A tryptophan on a loop marks one edge of this site on MLP-like protein 328 (MLP328) from Arabidopsis thaliana, a surface of strands bordered by helices and loops.

Target sequence: MATSGTYVTEVPLKGSAEKHYKRWRSENHLFPDAIGHHIQGVTIHDGEWDSHGAIKIWNYTCDGKPEVFKERREIDDENMAVTFRGLEGHVMEQLKVYDVIFQFIQKSPDDIICKITMIWEKQNDDMPEPSNYMKFVKSLAADMDDHVLKA

Starting antibody Fv: VH: EVQLVQSGAEVKKPGSSVKVSCKASGYEFKSYAIGWVRQAPGQGLEWMGWIIPIFGTADYAQKFQGRVTITADESTTTAYMELSGLTSDDTAVYYCARYGDTRWAMDVWGQGTTVTVSS VL: EIVLTQSPDFQSVTPKEKVTITCRASGSIRLYLHWYQQKPDQPPKLLIKYASQSFSGVPSRFSGSGSGTDFTLTINGLEAEDAGTYYCHQSTRLPYTFGPGTKVDIK

This is the structural model for those sequences.
Amino acid sequence: MATSGTYVTEVPLKGSAEKHYKRWRSENHLFPDAIGHHIQGVTIHDGEWDSHGAIKIWNYTCDGKPEVFKERREIDDENMAVTFRGLEGHVMEQLKVYDVIFQFIQKSPDDIICKITMIWEKQNDDMPEPSNYMKFVKSLAADMDDHVLKA
Amino acid sequence: EVQLVQSGAEVKKPGSSVKVSCKASGYEFKSYAIGWVRQAPGQGLEWMGWIIPIFGTADYAQKFQGRVTITADESTTTAYMELSGLTSDDTAVYYCARYGDTRWAMDVWGQGTTVTVSS
Amino acid sequence: EIVLTQSPDFQSVTPKEKVTITCRASGSIRLYLHWYQQKPDQPPKLLIKYASQSFSGVPSRFSGSGSGTDFTLTINGLEAEDAGTYYCHQSTRLPYTFGPGTKVDIK
């Protein structure tokens, strides 16, 4: 059993990489209205909605369980990537490192890929690998697709 | 049924501290924030701070930074608010409230604890 | 820190008439604005969440509207039991804040 690792997956999406990136980079306040069965709320702890280094607190449902999560984000406009670095929450009881990178890549005029990279390290050897959290973040990207297209 | 039950009224001297308890029941305590709000006689509501028990840390309004400590004990499902350096301006009713709603609305409130600071 | 203001400070209103209360934020709070009712000698209770969604058990005469920085609570057909003080509250960014309150009395 690995104690640390990196998961990588790609989620095919439609439309504009820039619009999808903007949603994840700057418009997290829209997540509860768009994908409220996953994300119930987002609030600003430090910074602004669109600030590099902002700290936000999320409440969400993963595998039918309510969870709360505090993260600091890093913005990379050159690569259309946003990184959520885990600070506190249910996930941090399982993992001492939990960084999730969402990168949006235009493949053709109407087709994009969201490349999701999850960098993780377990709190201890008894903890499971975070495959449930990778499944969860994949579903966020997939389910947000329709809502970005309509905007 | 979600309930918050607070400790009883307190009379305190200036310069002392008060610690108010808020016993929660009916939900998964560690996953929902508890906020503290006070109301001086004839005045409005004043947000003091909150704690999300699973984080183990609190955030405070600037006015109370350095005087207030908010804690949570998961084993007893009880949150605490301790306010130090009391003056007569701290005479108020102190409420705890749970943020059980999706965008941090306070959906359940405790009954309130009257704290009177007099010499 | 986001400052909330409310208008008016006080209203005396004939039963069955319409009450309008406004809340204004010093910066955009999107839809993270909630309204609370506090009757004399009682804790506050949640009326409206997310600017416009009624909380469970709240009579239909209560409604909310607005977004961004300007929000309104409406009581359409005031009842005697609605006397009390109404507060707006924002949860878009810490530290959270309340408006100063609007007291509503029956004329």
């Amino acid at each position: 059993m690995a104690t640390s690792g990196t998961y990588v997956t790609e989620v095919p999406l439609k439309g504009s990489a820039e619009k999808h990136y903007k949603r994840w980079r700057s418009e997290n306040h829209l997540f509860p209205d768009a994908i409220g069965h996953h994300i119930q709320g987002v609030t600003i702890h430090d910074g602004e909605w669109d600030s590099h280094g902002a700290i936000k607190i999320w409440n969400y449902t993963c595998d039918g369980k309510p969870e709360v999560f505090k993260e600091r984000r890093e913005i990379d406009d050159e690569n259309m990537a946003v990184t959520f670095r885990g600070l506190e929450g249910h996930v941090m009881e399982q993992l001492k490192v939990y960084d999730v990178i969402f990168q949006f890549i235009q493949k053709s005029p109407d087709d994009i890929i969201c490349k999701i990279t999850m960098i993780w390290e377990k709190q201890n050897d008894d903890m499971p690998e975070p495959s449930n959290y990778m499944k969860f973040v994949k579903s966020l990207a997939a389910d947000m697709d329709d809502h970005v297209l309509k905007a | 049924e979600v309930q918050l039950v607070q400790s009883g009224a307190e009379v305190k001297k200036p310069g002392s501290s008060v610690k108010v308890s808020c016993k929660a029941s009916g939900y998964e305590f560690k996953s929902y924030a508890i906020g503290w709000v006070r109301q001086a006689p004839g005045q409005g509501l004043e947000w003091m701070g909150w704690i999300i028990p699973i984080f183990g840390t609190a955030d405070y309004a600037q006015k109370f930074q350095g005087r207030v400590t908010i804690t949570a004990d998961e084993s007893t499902t009880t949150a605490y608010m301790e306010l130090s350096g009391l003056t007569s301006d701290d005479t108020a009713v102190y409420y705890c409230a749970r943020y059980g709603d999706t965008r941090w609305a306070m959906d359940v409130w405790g009954q309130g604890t009257t704290v009177t600071v007099s010499s | 820190e986001i400052v909330l203001t409310q208008s008016p400070d006080f209203q005396s209103v004939t039963p069955k008439e319409k009450v309008t209360i406004t809340c204004r934020a010093s910066g955009s709070i999107r839809l993270y604005l909630h309204w609370y009712q506090q009757k004399p000698d009682q804790p506050p209770k949640l009326l409206i969440k997310y600017a416009s969604q009624s909380f469970s058990g709240v009579p239909s005469r209560f409604s909310g509207s607005g977004s961004g920085t300007d929000f309104t609570l409406t009581i359409n057909g005031l009842e005697a039991e609605d006397a009390g003080t109404y507060y707006c509250h924002q949860s878009t960014r810490l530290p959270y804040t309340f408006g100063p309150g609007t007291k509503v009395d029956i004329k």

All structures and outcomes here are computed from models of the interface, not measured. Residues are numbered sequentially along each chain. Antibody residues are marked heavy or light, and each mutant is compared with the incumbent, the best design so far.

## Light Ser91Asn

Light Ser91, in CDR-L3, hydrogen-bonds through its backbone to target Thr43. Does Ser91Asn gain or lose predicted affinity?

Neither; it is about unchanged, and serine stays. Asparagine keeps the same bond, which probably depends little on the side chain.

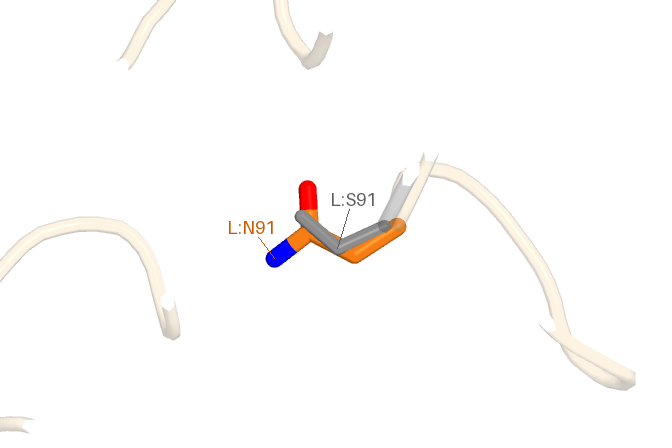
Light Ser91Asn, with the old side chain gray and the new orange; target residues, blue elsewhere, are too distant to appear. Each close-up shows one of several predicted models, with close polar atoms joined by dashes; only those that persist from model to model count as bonds in the text.

## Heavy Ile54Arg and light Tyr32Arg

Heavy Ile54, in CDR-H2, rests against target Gly89, His90 and Glu93. Light Tyr32, in CDR-L1, touches target Val42 and hydrogen-bonds to its backbone. With arginine at both positions, is the mutant predicted to bind less or more avidly?

Far less avidly, and the incumbent stands. No reliable bound arrangement emerges. Long, charged side chains may disrupt close packing, but neither mutation can be blamed alone.

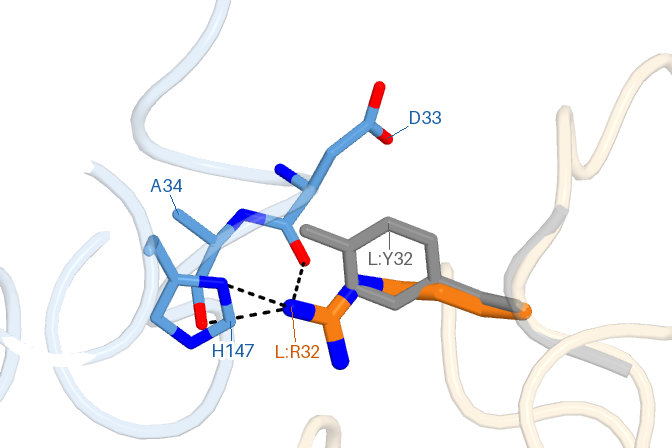
Light Tyr32Arg, with the old binder overlaid on the new pose, near target Asp33, Ala34 and His147.

## Light Gly27Gln

Light Gly27, in CDR-L1, has no lasting contact with the target. Is Gly27Gln tolerated without loss of affinity?

Yes, and predicted affinity even improves, making this the incumbent. Glutamine makes no steady contact either. Elsewhere, heavy Ser31 gains contact with target Pro66, while light Arg30 loses its hydrogen bond to target His29. Replacing flexible glycine may steady the loop, though the contacts offer no clear explanation.

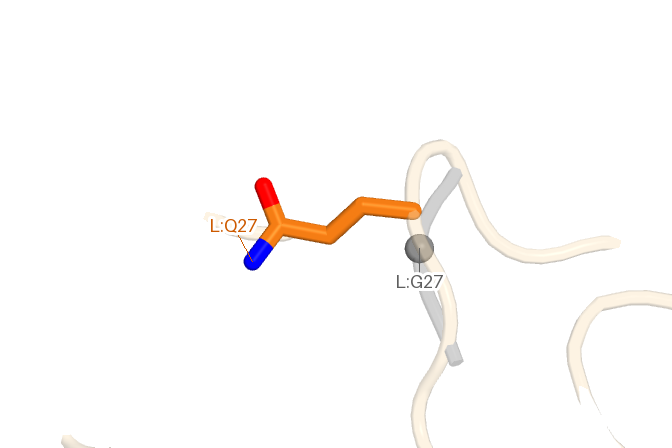
Light Gly27Gln, with no target residue near enough to draw.

## Light Leu31Met

Light Leu31, also in CDR-L1, has no regular partner on the target. Does Leu31Met push predicted affinity up or down?

Neither direction, it seems, so the incumbent remains. Methionine only grazes target Asp33, and heavy Arg103 loses its salt bridge to that residue. A neutral side chain presumably offers the carboxylate little.

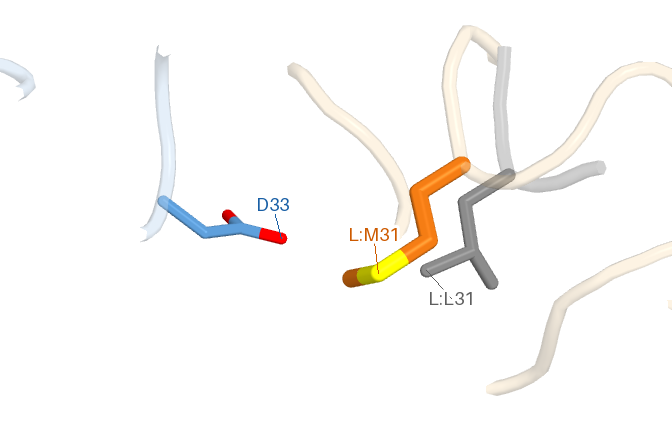
Light Leu31Met beside target Asp33.

## Light Leu31Ile

Leu31Ile gives the same unengaged light position a side chain that branches nearer the backbone. Would this mutant be a stronger or a weaker candidate?

Neither; its predicted binding seems equivalent, and it is not kept. Isoleucine merely brushes target Asp33, suggesting that one hydrophobic residue serves much like another here.

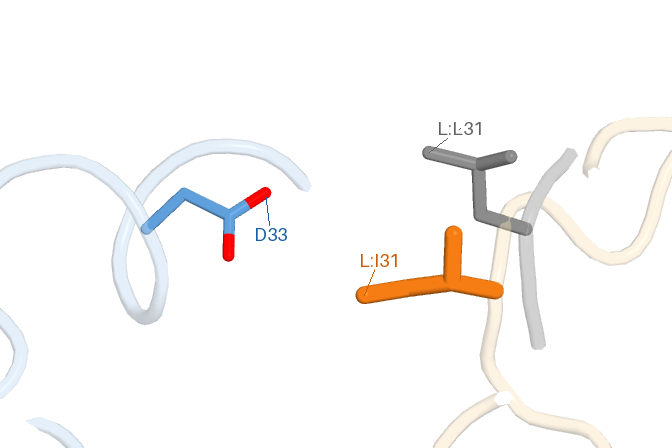
Light Leu31Ile beside target Asp33.

## Light Leu31Lys

Leu31Lys puts a positive charge where light Leu31 has no steady contact. Is binding preserved?

Preserved and slightly improved, in the prediction, so lysine is carried forward. It shows no lasting contact in this model, although later incumbents have it in a salt bridge with target Asp33. Attraction to that acid could explain a gain that the neutral replacements miss.

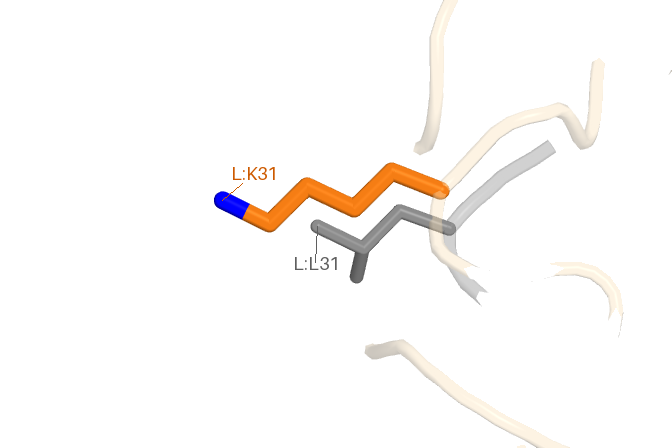
Light Leu31Lys, with no target residue close enough to show.

## Light Arg30Asn

Light Arg30, in CDR-L1, leans on target His29, in a helix. Does Arg30Asn gain or lose predicted affinity?

Neither; it is about the same, and the incumbent holds. Asparagine still touches target His29, so arginine's charge and length appear dispensable.

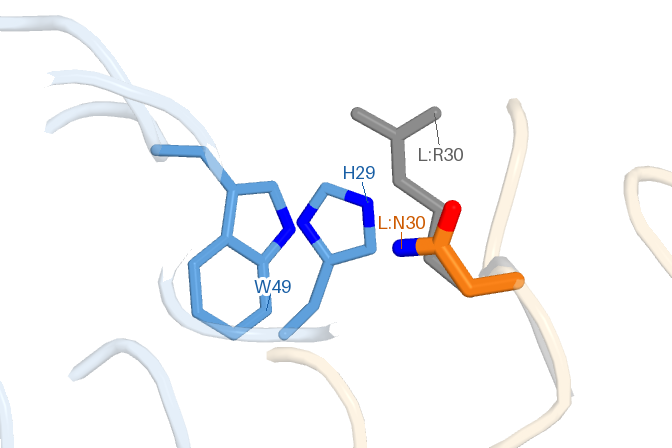
Light Arg30Asn with target His29 and Trp49.

## Light Arg30Tyr

Arg30Tyr places an aromatic ring where light Arg30 meets target His29. Is this mutant expected to bind less or more avidly than the incumbent?

More avidly, and it takes over. Tyrosine lies against both target His29 and the loop tryptophan, target Trp49, which also gains a hydrogen bond from light Thr92. A broad ring probably suits the space between these two aromatic residues.

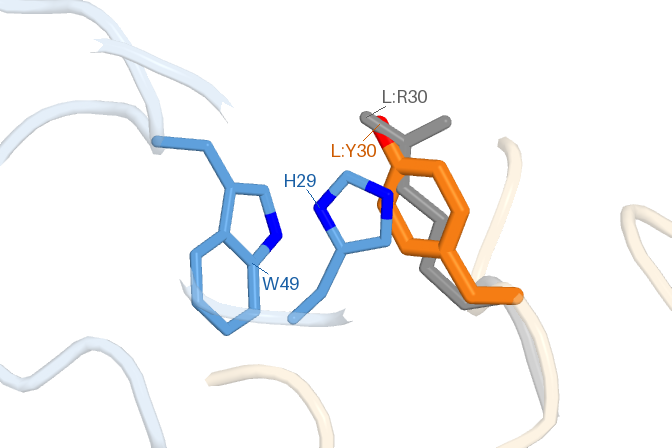
Light Arg30Tyr with target His29 and Trp49.

## Heavy Ser31Val and Trp104Tyr, light Tyr30Ser

Heavy Ser31, in CDR-H1, hydrogen-bonds to target His90. Heavy Trp104, in CDR-H3, covers the target strands at Gly41 to Thr43, Ile57 to Asn59, and Val68. Light Tyr30 spans target His29 and Trp49. Are valine, tyrosine and serine, respectively, tolerated without loss of affinity?

No, a little predicted affinity is lost, and none is kept. Heavy Val31 touches target Pro66 and His90 but lacks the hydrogen bond. Heavy Tyr104 covers less surface, while hydrogen-bonding to target Asn59 and the Ile57 backbone. Light Ser30 falls short of target Trp49. The new bonds may partly offset the lost packing, but the effects cannot be separated.

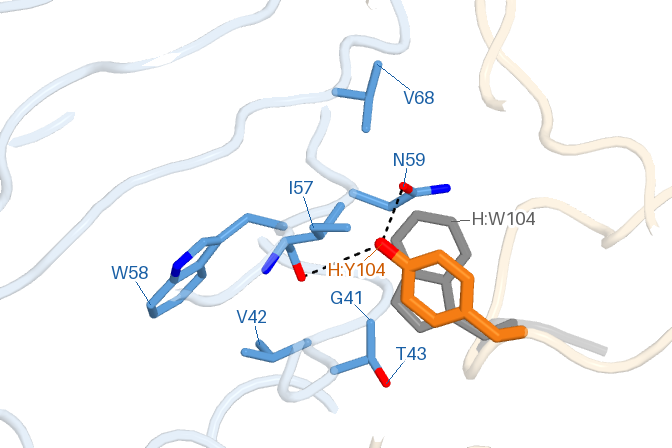
Heavy Trp104Tyr among target Gly41, Val42, Thr43, Ile57, Trp58, Asn59 and Val68.

## Heavy Arg103His and Trp104Asp, light Thr92Phe

Heavy Arg103, in CDR-H3, contacts target Pro32 and pairs with target Asp33, while heavy Trp104 covers the strands. Light Thr92, in CDR-L3, hydrogen-bonds to target Thr43 and Ile44 through its backbone and to target Trp49 through its side chain. Do histidine, aspartate and phenylalanine, respectively, push predicted affinity up or down?

Down, by a long way, leaving the incumbent in place. The complex is too uncertain for contacts to be read. Putting a small acid where tryptophan packed is a plausible cause, though the other mutations may contribute.

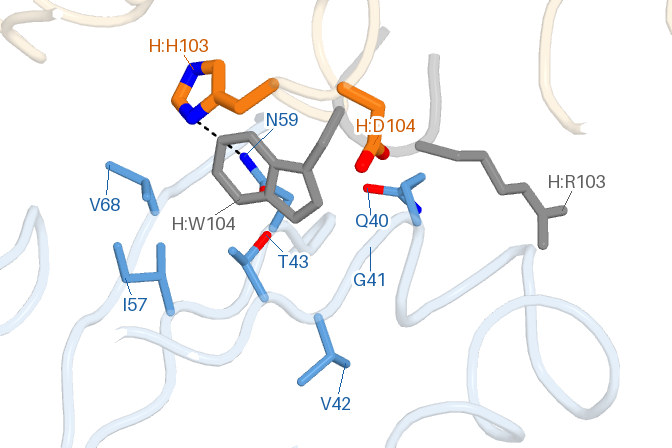
Heavy Trp104Asp and Arg103His with target Gln40 to Thr43, Ile57, Asn59 and Val68.

## Heavy Ser31Thr and Asp101Pro, light Thr92Ser

Heavy Ser31 bonds to target His90, and heavy Asp101, in CDR-H3, scarcely reaches target Asn59. Light Thr92 bonds to target Thr43, Ile44 and Trp49. Would threonine, proline and serine, respectively, make a stronger or a weaker candidate?

Slightly stronger, the prediction suggests, and all three are carried forward. Heavy Thr31 keeps its hydrogen bond and adds packing against target Pro66 and His90. The backbone of heavy Pro101 bonds to target Asn59. Light Ser92 retains only the backbone bonds. The extra methyl at heavy 31 and a stiffer CDR-H3 may both help, but neither is tested alone.

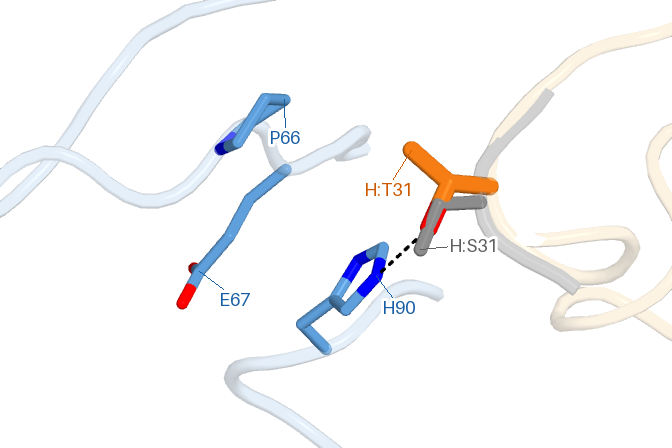
Heavy Ser31Thr with target Pro66, Glu67 and His90.

## Heavy Arg103Ser and Trp104His, light Ser92Leu

Heavy Arg103 now bonds to the target backbone at Pro32 and Gln40. Heavy Trp104 lies across the strands, and light Ser92 bonds to target Thr43 and Ile44. Is binding preserved with serine, histidine and leucine, respectively?

No, predicted binding is reduced, and the mutant is dropped. Heavy Ser103 just skims target Gln40. Heavy His104 hydrogen-bonds to target Asn59 but loses target Ile57. Light Leu92 keeps the backbone bonds and touches target Trp49, so the smaller CDR-H3 side chains seem the likelier cause.

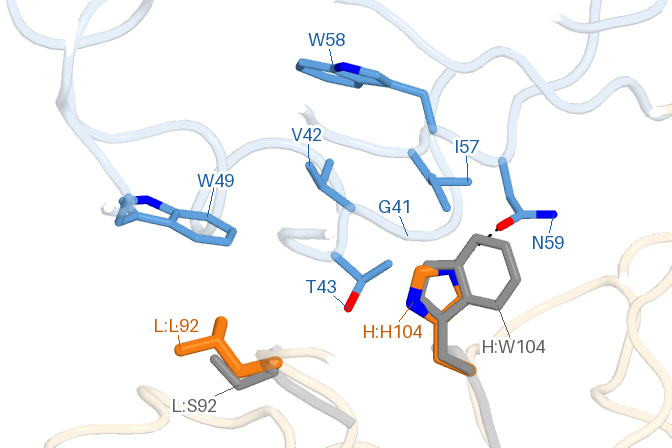
Heavy Trp104His and light Ser92Leu with target Gly41 to Thr43, Trp49 and Ile57 to Asn59.

## Light Arg93His

Light Arg93, in CDR-L3, rests on target Ile44, bonds to the backbone of target Gly47 and forms a salt bridge with target Glu48. Does Arg93His gain or lose predicted affinity?

Neither, so arginine stays. Histidine still touches target Ile44 and hydrogen-bonds to target Glu48, which gains a further bond from light Gln27. These may compensate for the lost salt bridge.

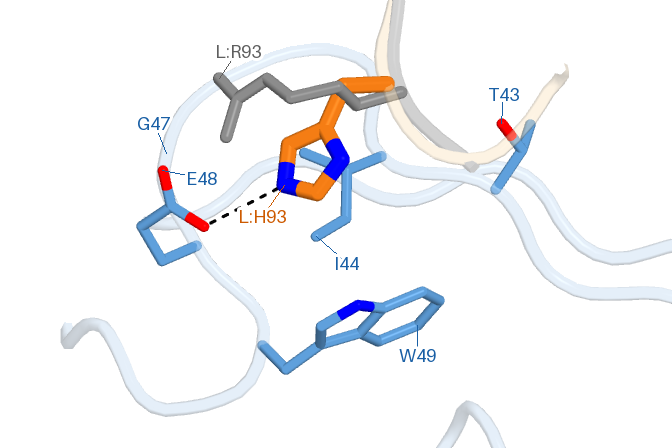
Light Arg93His with target Thr43, Ile44, Gly47, Glu48 and Trp49.

## Heavy Phe55Met

Heavy Phe55, in CDR-H2, nestles against target Ile57, Val68, Phe69, Lys70, Glu88 and Gly89. Is binding preserved in Phe55Met?

Yes, predicted binding is essentially preserved, though phenylalanine is retained. Methionine covers the same patch except for target Ile57 and Gly89, suggesting that hydrophobic bulk matters more here than aromaticity.

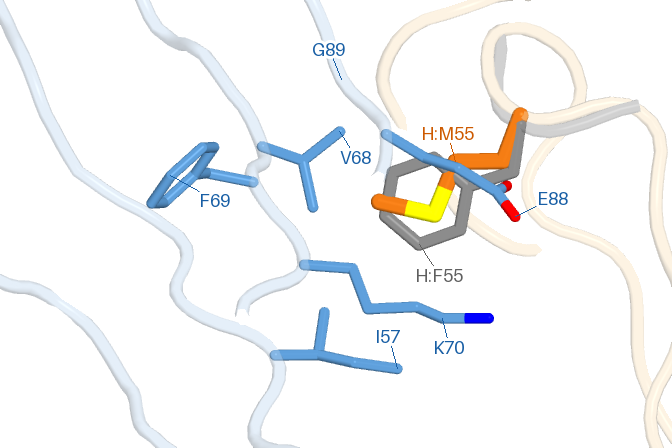
Heavy Phe55Met with target Ile57, Val68, Phe69, Lys70, Glu88 and Gly89.

## The design and its target

The best design carries heavy Ser31Thr and Asp101Pro with light Gly27Gln, Arg30Tyr, Leu31Lys and Thr92Ser. It ranks far above the start in predicted binding, and its interface is modelled with confidence.

Final sequence: VH: EVQLVQSGAEVKKPGSSVKVSCKASGYEFKTYAIGWVRQAPGQGLEWMGWIIPIFGTADYAQKFQGRVTITADESTTTAYMELSGLTSDDTAVYYCARYGPTRWAMDVWGQGTTVTVSS VL: EIVLTQSPDFQSVTPKEKVTITCRASQSIYKYLHWYQQKPDQPPKLLIKYASQSFSGVPSRFSGSGSGTDFTLTINGLEAEDAGTYYCHQSSRLPYTFGPGTKVDIK

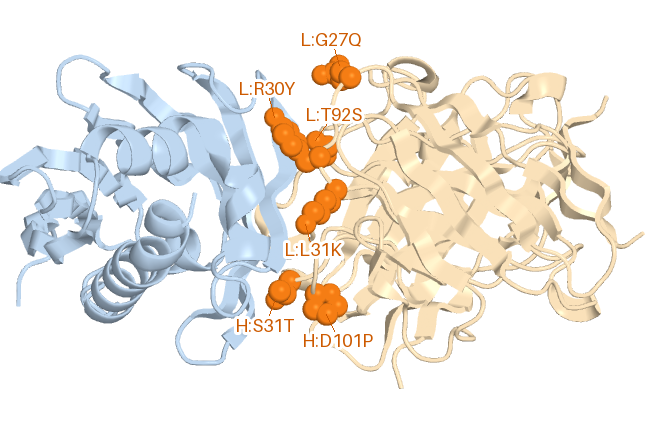
The final complex, with the target pale blue, the binder pale orange and side chains that differ from the start as orange spheres.

The predictions favor large, nonpolar side chains over the target strands: tryptophan at heavy 104, and phenylalanine or methionine at heavy 55, beside heavy Ile54. Light 91, 92 and 94 hold target Thr43 and Ile44 through backbone bonds, which survive several side-chain changes at light 91 and 92.

Around the rim, they favor tyrosine at light 30 to span target His29 and Trp49, glutamine over glycine at light 27 and, modestly, lysine at light 31 near target Asp33. Light 93 can meet target Glu48 with arginine or histidine. Heavy Thr31, heavy Pro101 and light Ser92 are favored slightly, as a set.

The predictions discourage shrinking heavy Arg103 and Trp104 together, or placing arginines at both heavy 54 and light 32, although these cautions rest on combined mutations.